# A nanobody against pyrroline-5-carboxylate reductase

The site considered here, on pyrroline-5-carboxylate reductase from the Terrabacteria group, is a chemically mixed and mostly helical surface. Small residues and nonpolar side chains lie close to lysines and glutamates, so a binder has to cover the nonpolar parts without stranding the charged and polar groups beside them.

Target sequence: MTSIAVIGGGKIGEALISGLVASGHDPASITVTNRTPSRREELIEKYGVNGTDDNNRAVAGADIVALCVKPVGVTAMLEEVSDTVDDNDSTTVVSLAAGVTLAQMEESLPAGTPVVRVMPNTPMLVGKGMSAAAPGRYVSDEQMAAVEEMLRAVGEVAVVAESDMDAVTALAGSSPAYYFLVTEALIDAGVQLGLKRDVATKLATTAAEGAGALLGHGEDDPTTLRTNVSSPGGTTVAALRELEESGLRGAFFRAAEKCAQRSAELGK

Starting nanobody (VHH, 116 residues): EVQLVESGGGQVETGGSLRLSCQASGSSFSEYNYAWFRQRPGKEREFVATIKGDDGSTTYGSSVKGRFTISRDNAKSTVYLQMNSLKPEDTAVYYCYAIAVLRTSWGQGTQVTVSS

Co-folded model of the target and the binder:
Amino acid sequence: MTSIAVIGGGKIGEALISGLVASGHDPASITVTNRTPSRREELIEKYGVNGTDDNNRAVAGADIVALCVKPVGVTAMLEEVSDTVDDNDSTTVVSLAAGVTLAQMEESLPAGTPVVRVMPNTPMLVGKGMSAAAPGRYVSDEQMAAVEEMLRAVGEVAVVAESDMDAVTALAGSSPAYYFLVTEALIDAGVQLGLKRDVATKLATTAAEGAGALLGHGEDDPTTLRTNVSSPGGTTVAALRELEESGLRGAFFRAAEKCAQRSAELGK
Amino acid sequence: EVQLVESGGGQVETGGSLRLSCQASGSSFSEYNYAWFRQRPGKEREFVATIKGDDGSTTYGSSVKGRFTISRDNAKSTVYLQMNSLKPEDTAVYYCYAIAVLRTSWGQGTQVTVSS
């Protein structure tokens, strides 16, 4: 069983642990670190995993080290555990931190260390994540397969080139917020139409969940799904016409471009 | 939240069999994955078996694979652990465990004692 050190017991770290245990990974093969004793104890009790406040103890002998810390802490963390990683037989370092490049991480680690850069997204908190993974130059096919298997515990995985990560951020990293905003706008529109807010909220959030499930089912593409609910001269066509005339597609082009530009600025 | 109550523990001879049950109540049974853990005297809790709620797929700890079988009955909201070819090292408190994303629940445990 692959041994995994999860560095950082925040929401991302817990989601990963929860997904792994739920998928049948042996909790005894997982060690979490967290500075707060009560949080560490909570994770041990909830998931049956090992816990420590010593990053080097967690990293020693691990097959995968998953960094679930904030981006600003990644380099210092890697420098702290670098000697332990060097002493290990074979360890792949996986970062789930936003904006930290393969080069930055490789510079903080022993030469030849396999590093995988991952851009997760917040739906991993409900097991519906989309993780984009970019392997560094020293990652073997076997190591990459193990990382992909780990990430599939919390959703889907796409292997991408690191040069695509800014576009990935625009499309998968930040897009849950786009869907939340659309749902909020629909709720506000329902209230304007005379619905009580609690009713509008239930209607809009349930519709969003169902639409997402239809998209994810994968049998029909979005165009087909949209066409199937759009009878000629009907209410749906009337509403979609207003969205198109308001420049919906252009708004998304500009939003994605701006998101990717900002992602590039934060990475360097 | 889901509440879990184990039953079926007891004393059994080496080579014997025992079936544990875990009754779940509260939230939707099918939204959770279920597992059995055990805690042997003086040891930490260890993983025994899991069964997923969505497709029923199972995973086993290496020390019990081939001897133990986890199953579920959705109509009765019950998870089972069939334990065959029991050994003295299987003596432990067995805990039922329910997990969904970020939500977990442990049962109270049931004692299994395997005499030589």
């Amino acid at each position: 069983m692959t041994s995994i050190a999860v560095i950082g017991g925040g929401k991302i770290g817990e989601a990963l642990i929860s997904g792994l245990v739920a998928s049948g990974h042996d909790p005894a093969s997982i060690t979490v670190t967290n500075r707060t004793p009560s949080r560490r104890e909570e994770l041990i009790e909830k998931y049956g995993v090992n816990g420590t406040d010593d990053n080097n103890r967690a990293v020693a002998g691990a097959d995968i080290v998953a960094l679930c810390v904030k981006p600003v802490g990644v380099t210092a963390m890697l420098e702290e555990v670098s000697d332990t990683v060097d002493d290990n037989d074979s360890t792949t370092v996986v970062s789930l931190a936003a904006g930290v490049t393969l080069a930055q991480m490789e510079e903080s680690l022993p030469a030849g260390t396999p590093v995988v850069r991952v851009m997760p997204n917040t739906p991993m908190l409900v097991g519906k994540g989309m993780s984009a993974a970019a392997p560094g130059r020293y990652v073997s096919d076997e190591q990459m397969a193990a990382v992909e298997e780990m990430l599939r515990a919390v959703g889907e995985v796409a292997v991408v080139a690191e040069s695509d990560m800014d576009a990935v951020t625009a499309l998968a990293g930040s897009s849950p917020a786009y869907y939340f905003l659309v749902t909020e706008a629909l709720i506000d529109a329902g209230v304007q139409l005379g619905l009580k807010r609690d009713v509008a909220t239930k209607l809009a959030t349930t519709a969003a969940e169902g639409a997402g499930a239809l998209l994810g089912h994968g049998e029909d593409d979005p165009t087909t799904l949209r066409t199937n609910v759009s009878s000629p001269g009907g209410t749906t066509v009337a509403a979609l016409r207003e969205l198109e005339e308001s420049g919906l597609r252009g708004a998304f082009f500009r939003a994605a471009e701006k998101c990717a530009q900002r992602s590039a600025e934060l990475g360097k | 939240e889901v509440q879990l109550v184990e039953s079926g523990g007891g004393q059994v001879e080496t080579g014997g069999s025992l079936r544990l049950s875990c009754q779940a109540s509260g939230s939707s049974f099918s939204e959770y994955n279920y597992a059995w853990f055990r805690q042997r005297p003086g040891k930490e809790r260890e993983f025994v078996a899991t069964i997923k709620g969505d497709d029923g797929s199972t995973t086993y700890g290496s020390s019990v694979k081939g001897r133990f079988t986890i199953s579920r009955d959705n109509a009765k909201s019950t998870v089972y652990l069939q334990m065959n070819s029991l050994k003295p090292e299987d003596t432990a408190v067995y805990y039922c465990y329910a997990i969904a994303v970020l939500r977990t629940s442990w049962g109270q445990g049931t004692q299994v004692t395997v005499s030589s």

All structures and changes in binding described here come from computational prediction, and none is a laboratory measurement. Residues are numbered sequentially along each chain, not by an antibody numbering scheme. Each round makes one mutation in the parent sequence, meaning the best design so far, and is judged against it. The first parent is the starting nanobody, which the calculation cannot place reliably on the target.

## CDR1, CDR2 and the base of CDR3

Round 1 introduces N33M in CDR1, and the variant is predicted to bind more weakly. A short polar amide gives way to a longer, nonpolar side chain. Neither version settles into a dependable binding position, so there are no contacts to explain the difference. N33 is retained.

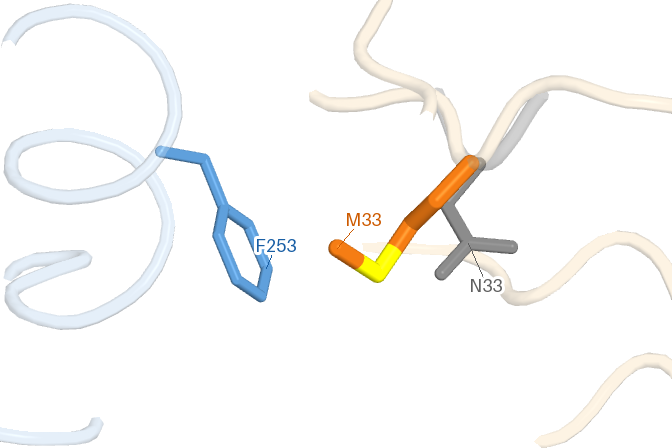
N33M near target F253, with the old binder laid onto the new pose and, as in every close-up, the old side chain gray, the new one orange and target residues blue. In every panel, a dashed line is a polar contact in that particular model; some don't hold up in repeat predictions, and the text doesn't count them.

With T50P, in CDR2, round 2 greatly improves the modelled interface. The nanobody now has a well-defined position on the target, in which P50 rests against target G24, a loop residue. Glycine leaves its backbone exposed, and the compact proline ring can lie close to it. Proline also restricts the binder's own backbone and may reshape the start of CDR2, which could matter as much as this small contact. T50P enters the parent sequence.

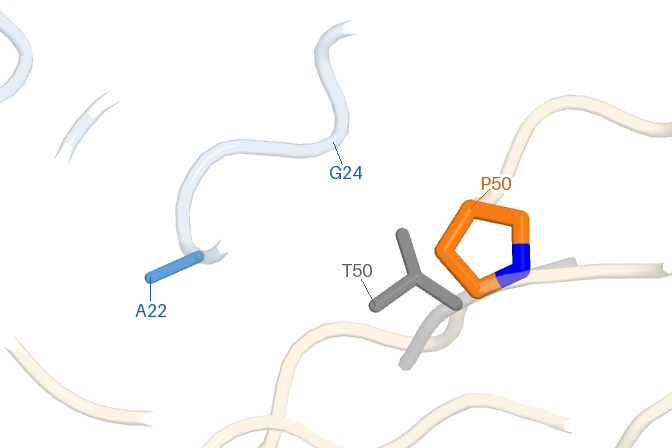
T50P with target residues A22 and G24.

In round 3, Y97R at the base of CDR3 is strongly disfavored by the calculation. Y97 lies against target K46 and hydrogen-bonds to its backbone, whereas with arginine the complex can no longer be placed reliably. A positive charge next to the lysine is a plausible cause. The parent keeps Y97.

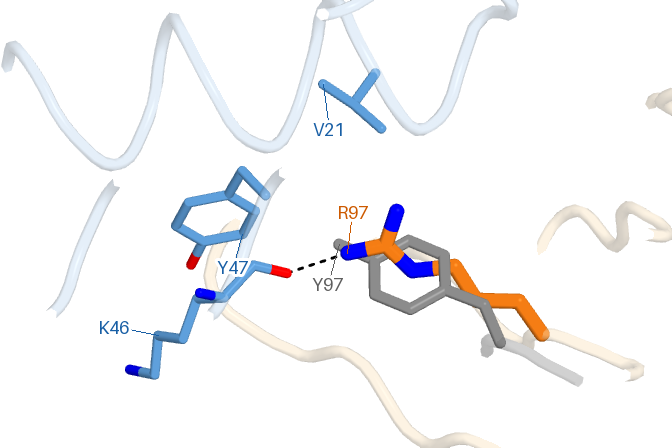
Y97R with target residues V21, K46 and Y47.

## The middle of CDR3

Round 4 makes V101I, which is expected to be a stronger binder. V101 contacts target A15 and the stretch formed by L125, V126 and G127. Isoleucine keeps the contacts with that stretch but gives up A15, so the contacts alone do not account for the gain. Its extra carbon may fill this largely nonpolar patch better while preserving valine's branching at the β-carbon. The mutation is carried forward.

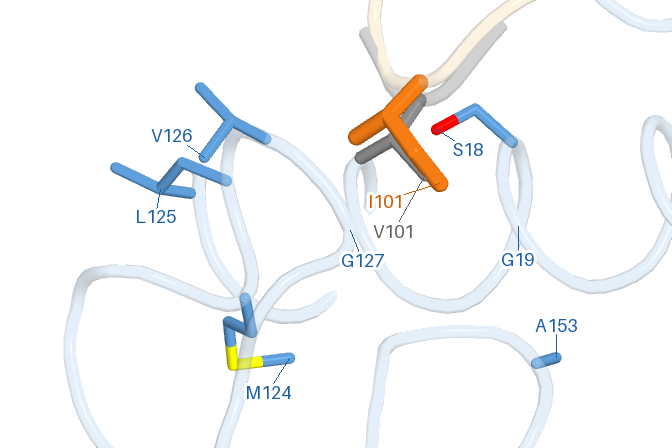
V101I with nearby target residues, including L125, V126 and G127.

T104A, in round 5, comes out ahead in the prediction. T104 sits against target Y47, and the smaller alanine reaches both Y47 and K46. Elsewhere in the loop, binder I101 comes into contact with target A15, and the backbone of binder L102 gains hydrogen bonds to target K46 and Y47. A salt bridge between binder framework residue R45 and target E45 is lost. Trimming the side chain probably lets CDR3 seat more closely, which appears to outweigh the lost ion pair. The parent sequence now carries T50P, V101I and T104A.

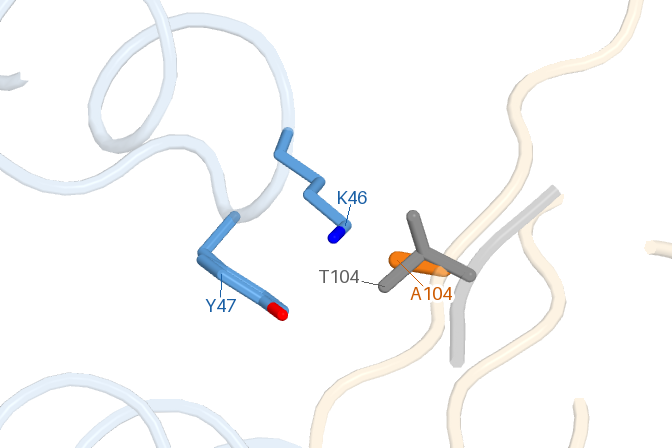
T104A with target residues K46 and Y47.

## The edge around target A22 and G24

Round 6 returns to CDR1 with N33D, and the modelled interface deteriorates sharply. In the current parent, N33 hydrogen-bonds to the backbone of target A22. Aspartate only grazes A22, and the bond from the backbone of binder L102 to target Y47 also disappears. The two side chains are nearly the same size, but aspartate cannot donate a hydrogen bond to a backbone carbonyl. Methionine cannot either, so both results fit a preference for a donor, although round 1 offers no structural support. N33 stays.

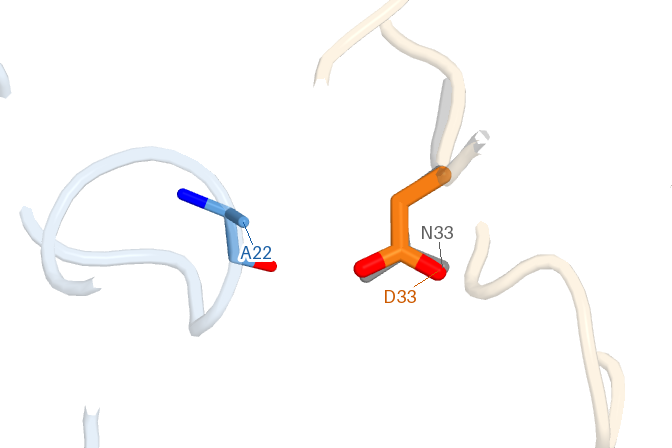
N33D with target residue A22.

For I51D in CDR2, round 7 predicts essentially unchanged binding. I51 makes only glancing contact with target A22 and G24, and aspartate has no consistent contact with the target. That a charge can replace a hydrocarbon here suggests the position contributes little to the interface. With nothing gained, I51 remains.

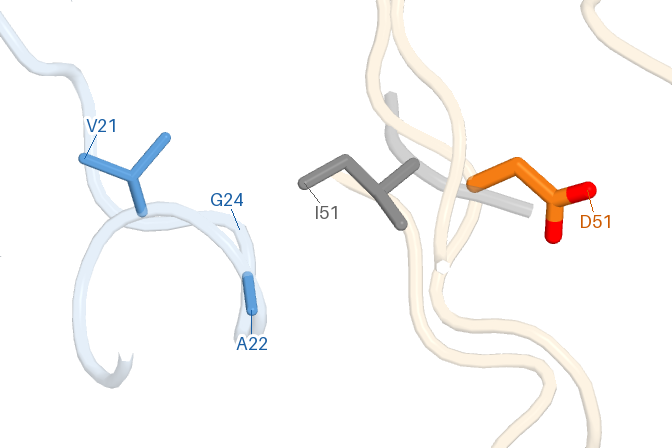
I51D with target residues V21, A22 and G24.

## CDR3 side chains and their surroundings

The I101L variant of round 8 is expected to be a weaker binder. Leucine still meets target A15, L125 and V126, but it loses the contact that isoleucine makes with G127. Because the two residues are isomers, the difference points to shape: branching at the β-carbon, as in valine and isoleucine, seems to help the side chain reach the glycine. I101 is kept.

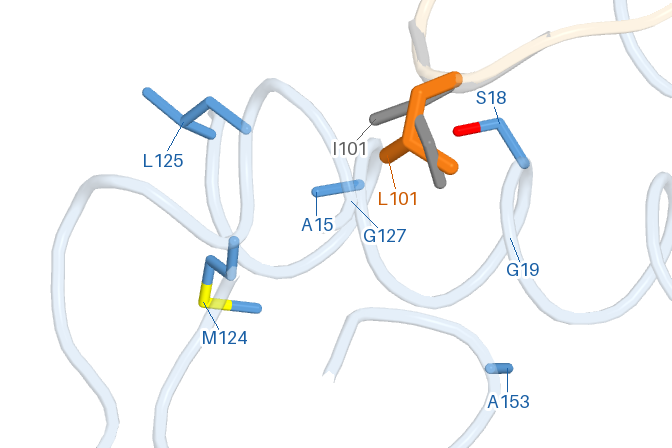
I101L with nearby target residues, including A15, L125 and G127.

Round 9 repeats Y97R, now in the parent that includes V101I and T104A, and it again falls far behind in the prediction. The hydrogen bond from Y97 to the backbone of target K46 gives way to a complex with no trustworthy arrangement. The intervening gains in CDR3 do not make arginine tolerable, and the parent is unchanged.

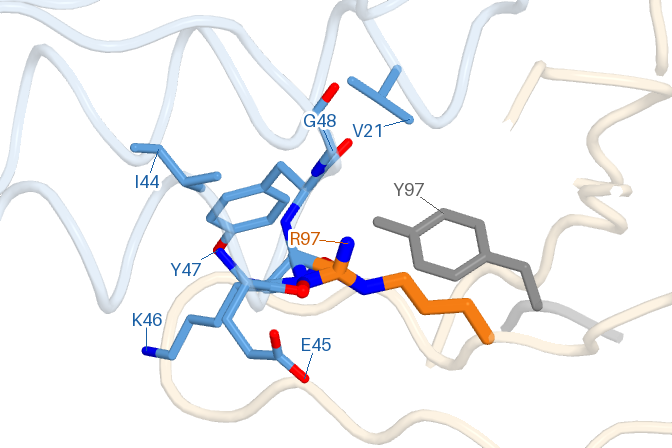
Y97R with nearby target residues, including E45, K46 and Y47.

In round 10, I101E is predicted to bind much more weakly. Of isoleucine's contacts with target A15, L125, V126 and G127, glutamate keeps only V126, though its backbone forms a hydrogen bond to target S18. The neighboring binder residue L102 loses its contact with A15 and its backbone bonds to S18 and Y47. A carboxylate is costly to bury against nonpolar groups, and it probably pushes this part of the loop out of place. The mutation is dropped.

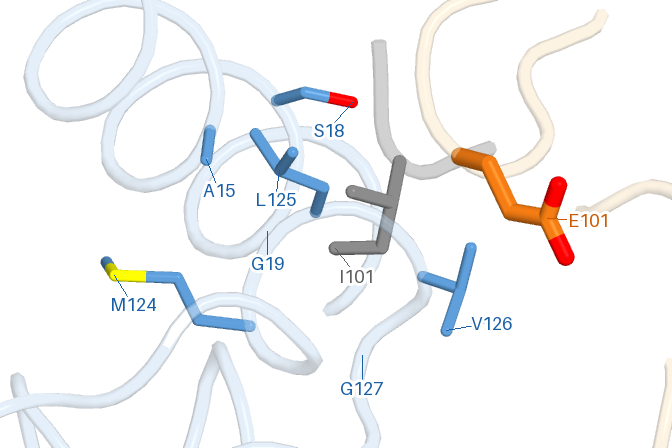
I101E with nearby target residues, including A15, S18, L125 and V126.

Y97L, in round 11, leaves the modelled interface about as good as before. Leucine cannot make tyrosine's hydrogen bond to the backbone of target K46 and merely brushes target V21. That bond therefore appears dispensable, and the arginine results more likely reflect its charge or length than the loss of tyrosine. Y97 stays in the parent sequence.

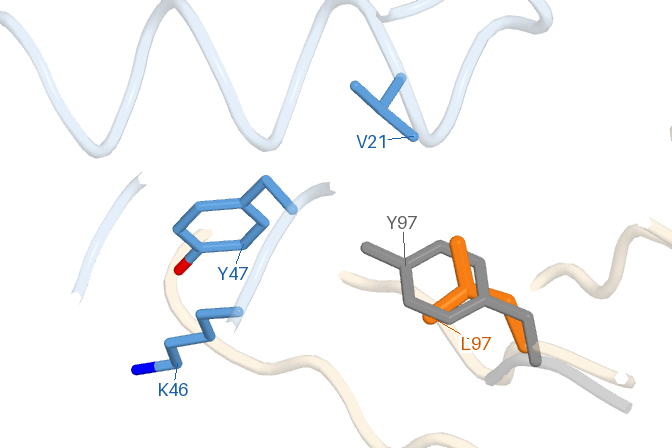
Y97L with target residues V21, K46 and Y47.

Round 12 tests L102I, which the calculation heavily disfavors. L102 lies against target K11, E14, A15 and L125, while its backbone hydrogen-bonds to S18, K46 and Y47. Isoleucine preserves all of this except the K11 contact, a modest change that does not fully explain so large a drop. Leucine branches farther from the backbone and may fit better against the hydrocarbon portions of the lysine and glutamate. L102 is retained.

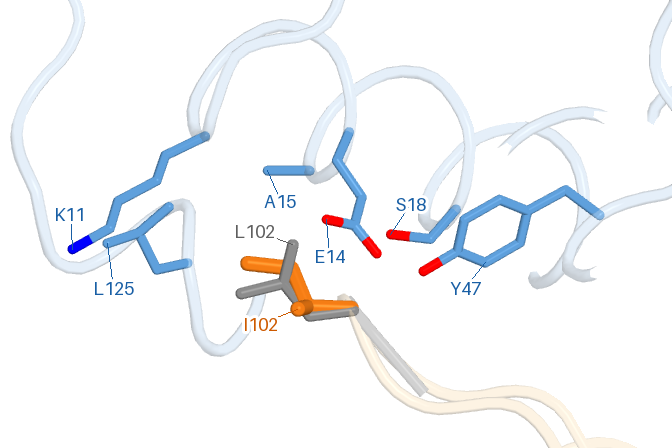
L102I with nearby target residues, including K11, E14, A15 and L125.

Back in CDR2, I51T in round 13 comes out level with the parent in the prediction. The light touch of I51 on target A22 and G24 is lost, and threonine forms no lasting contact in its place. As with aspartate, the result suggests a peripheral position that tolerates varied chemistry. The mutation is not adopted.

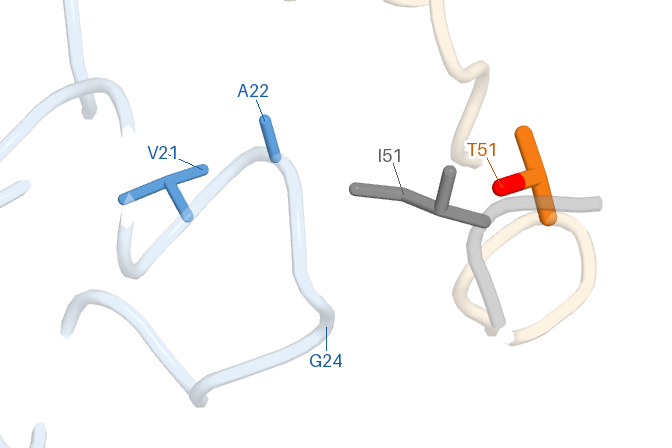
I51T with target residues V21, A22 and G24.

Round 14 makes L102W, and the variant is expected to be a far weaker binder. Tryptophan keeps the contacts with target K11, E14 and L125 and adds a hydrogen bond to the backbone of L125. However, it loses the contact with A15 and its own backbone bond to Y47, and binder I101 also comes away from A15. The bulky ring probably lifts the loop off the helix. Taken with L102I, this suggests a site closely matched to leucine's size and shape, and L102 stays.

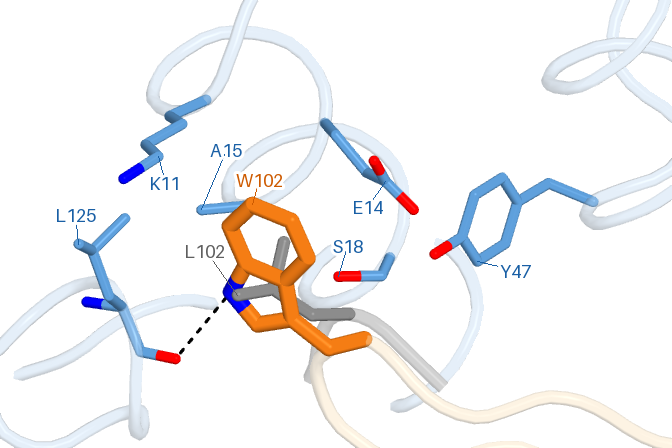
L102W with nearby target residues, including K11, E14, A15 and L125.

With I99H in round 15, the modelled interface deteriorates severely. I99 sits among target S18, V21, A22 and Y47, whereas the histidine variant cannot be placed with any certainty. A flat, polar ring is likely a poor substitute for a branched hydrocarbon on this mostly nonpolar surface, although a single substitution cannot separate shape from polarity. The parent keeps I99.

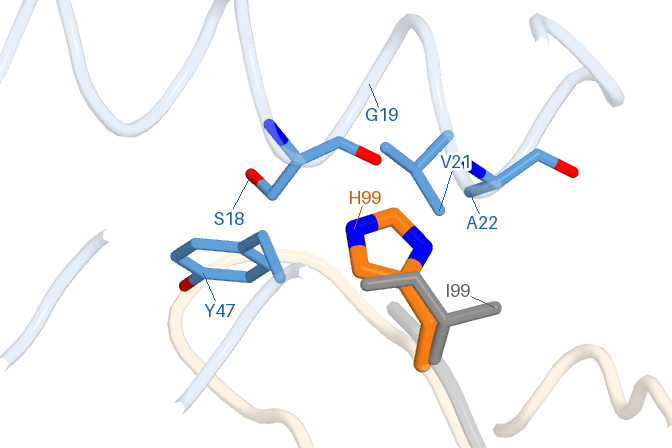
I99H, with the variant laid onto the earlier design's pose, beside target residues including S18, V21, A22 and Y47.

R103Y, in round 16, is neither favored nor disfavored by the calculation. R103 skims target K46 and Y47, and tyrosine skims only Y47, so neither side chain seems to contribute much. The backbone bonds from binder L102 to K46 and Y47 are lost without an evident penalty, which cautions against crediting those bonds alone for the gain from T104A. R103 is retained.

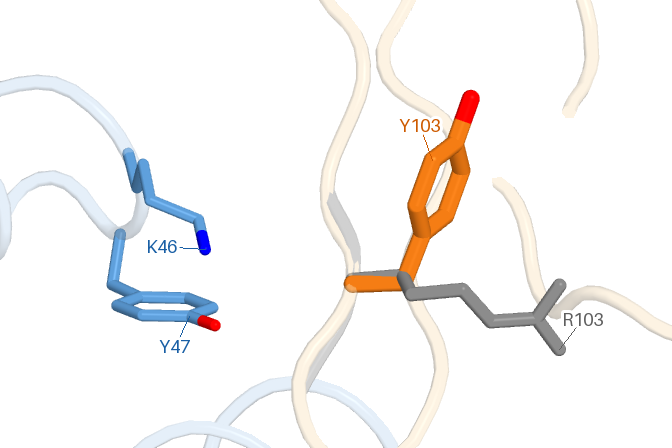
R103Y with target residues K46 and Y47.

## The complete interface

The best design overall is the parent sequence established in round 5, carrying T50P, V101I and T104A. Its interface is modelled with confidence, and it is predicted to bind much more tightly than the starting nanobody.

Final sequence: EVQLVESGGGQVETGGSLRLSCQASGSSFSEYNYAWFRQRPGKEREFVAPIKGDDGSTTYGSSVKGRFTISRDNAKSTVYLQMNSLKPEDTAVYYCYAIAILRASWGQGTQVTVSS

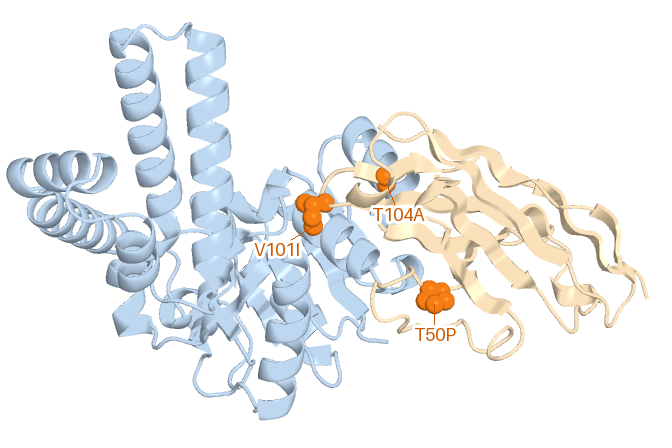
The final complex, with the target pale blue, the binder pale orange and the side chains that differ from the start shown as orange spheres.

The predictions favor an interface carried mainly by well-fitted aliphatic side chains in CDR3. These are isoleucine at binder position 99 against target S18, V21, A22 and Y47; isoleucine at 101 against A15 and L125 to G127; and leucine at 102 against K11, E14, A15 and L125. A small alanine at 104 suits the approach to target K46 and Y47.

Around this core, the calculations favor proline at binder position 50, which brings the first well-defined complex, and asparagine at 33 as a likely donor to the backbone of target A22. Framework residue F37 rests on target P27, and W106 hydrogen-bonds to the backbone of target E45 and K46, though neither is tested by mutation. Position 97 accepts tyrosine or leucine, and positions 51 and 103 tolerate the substitutions tried.

The changes to avoid, according to the predictions, are negative charge at binder positions 33 and 101, methionine at 33, arginine at 97, histidine at 99 and a bulky ring at 102. Even exchanging leucine and isoleucine at 101 or 102 is disfavored, so this target appears to select for side-chain shape as well as nonpolar character.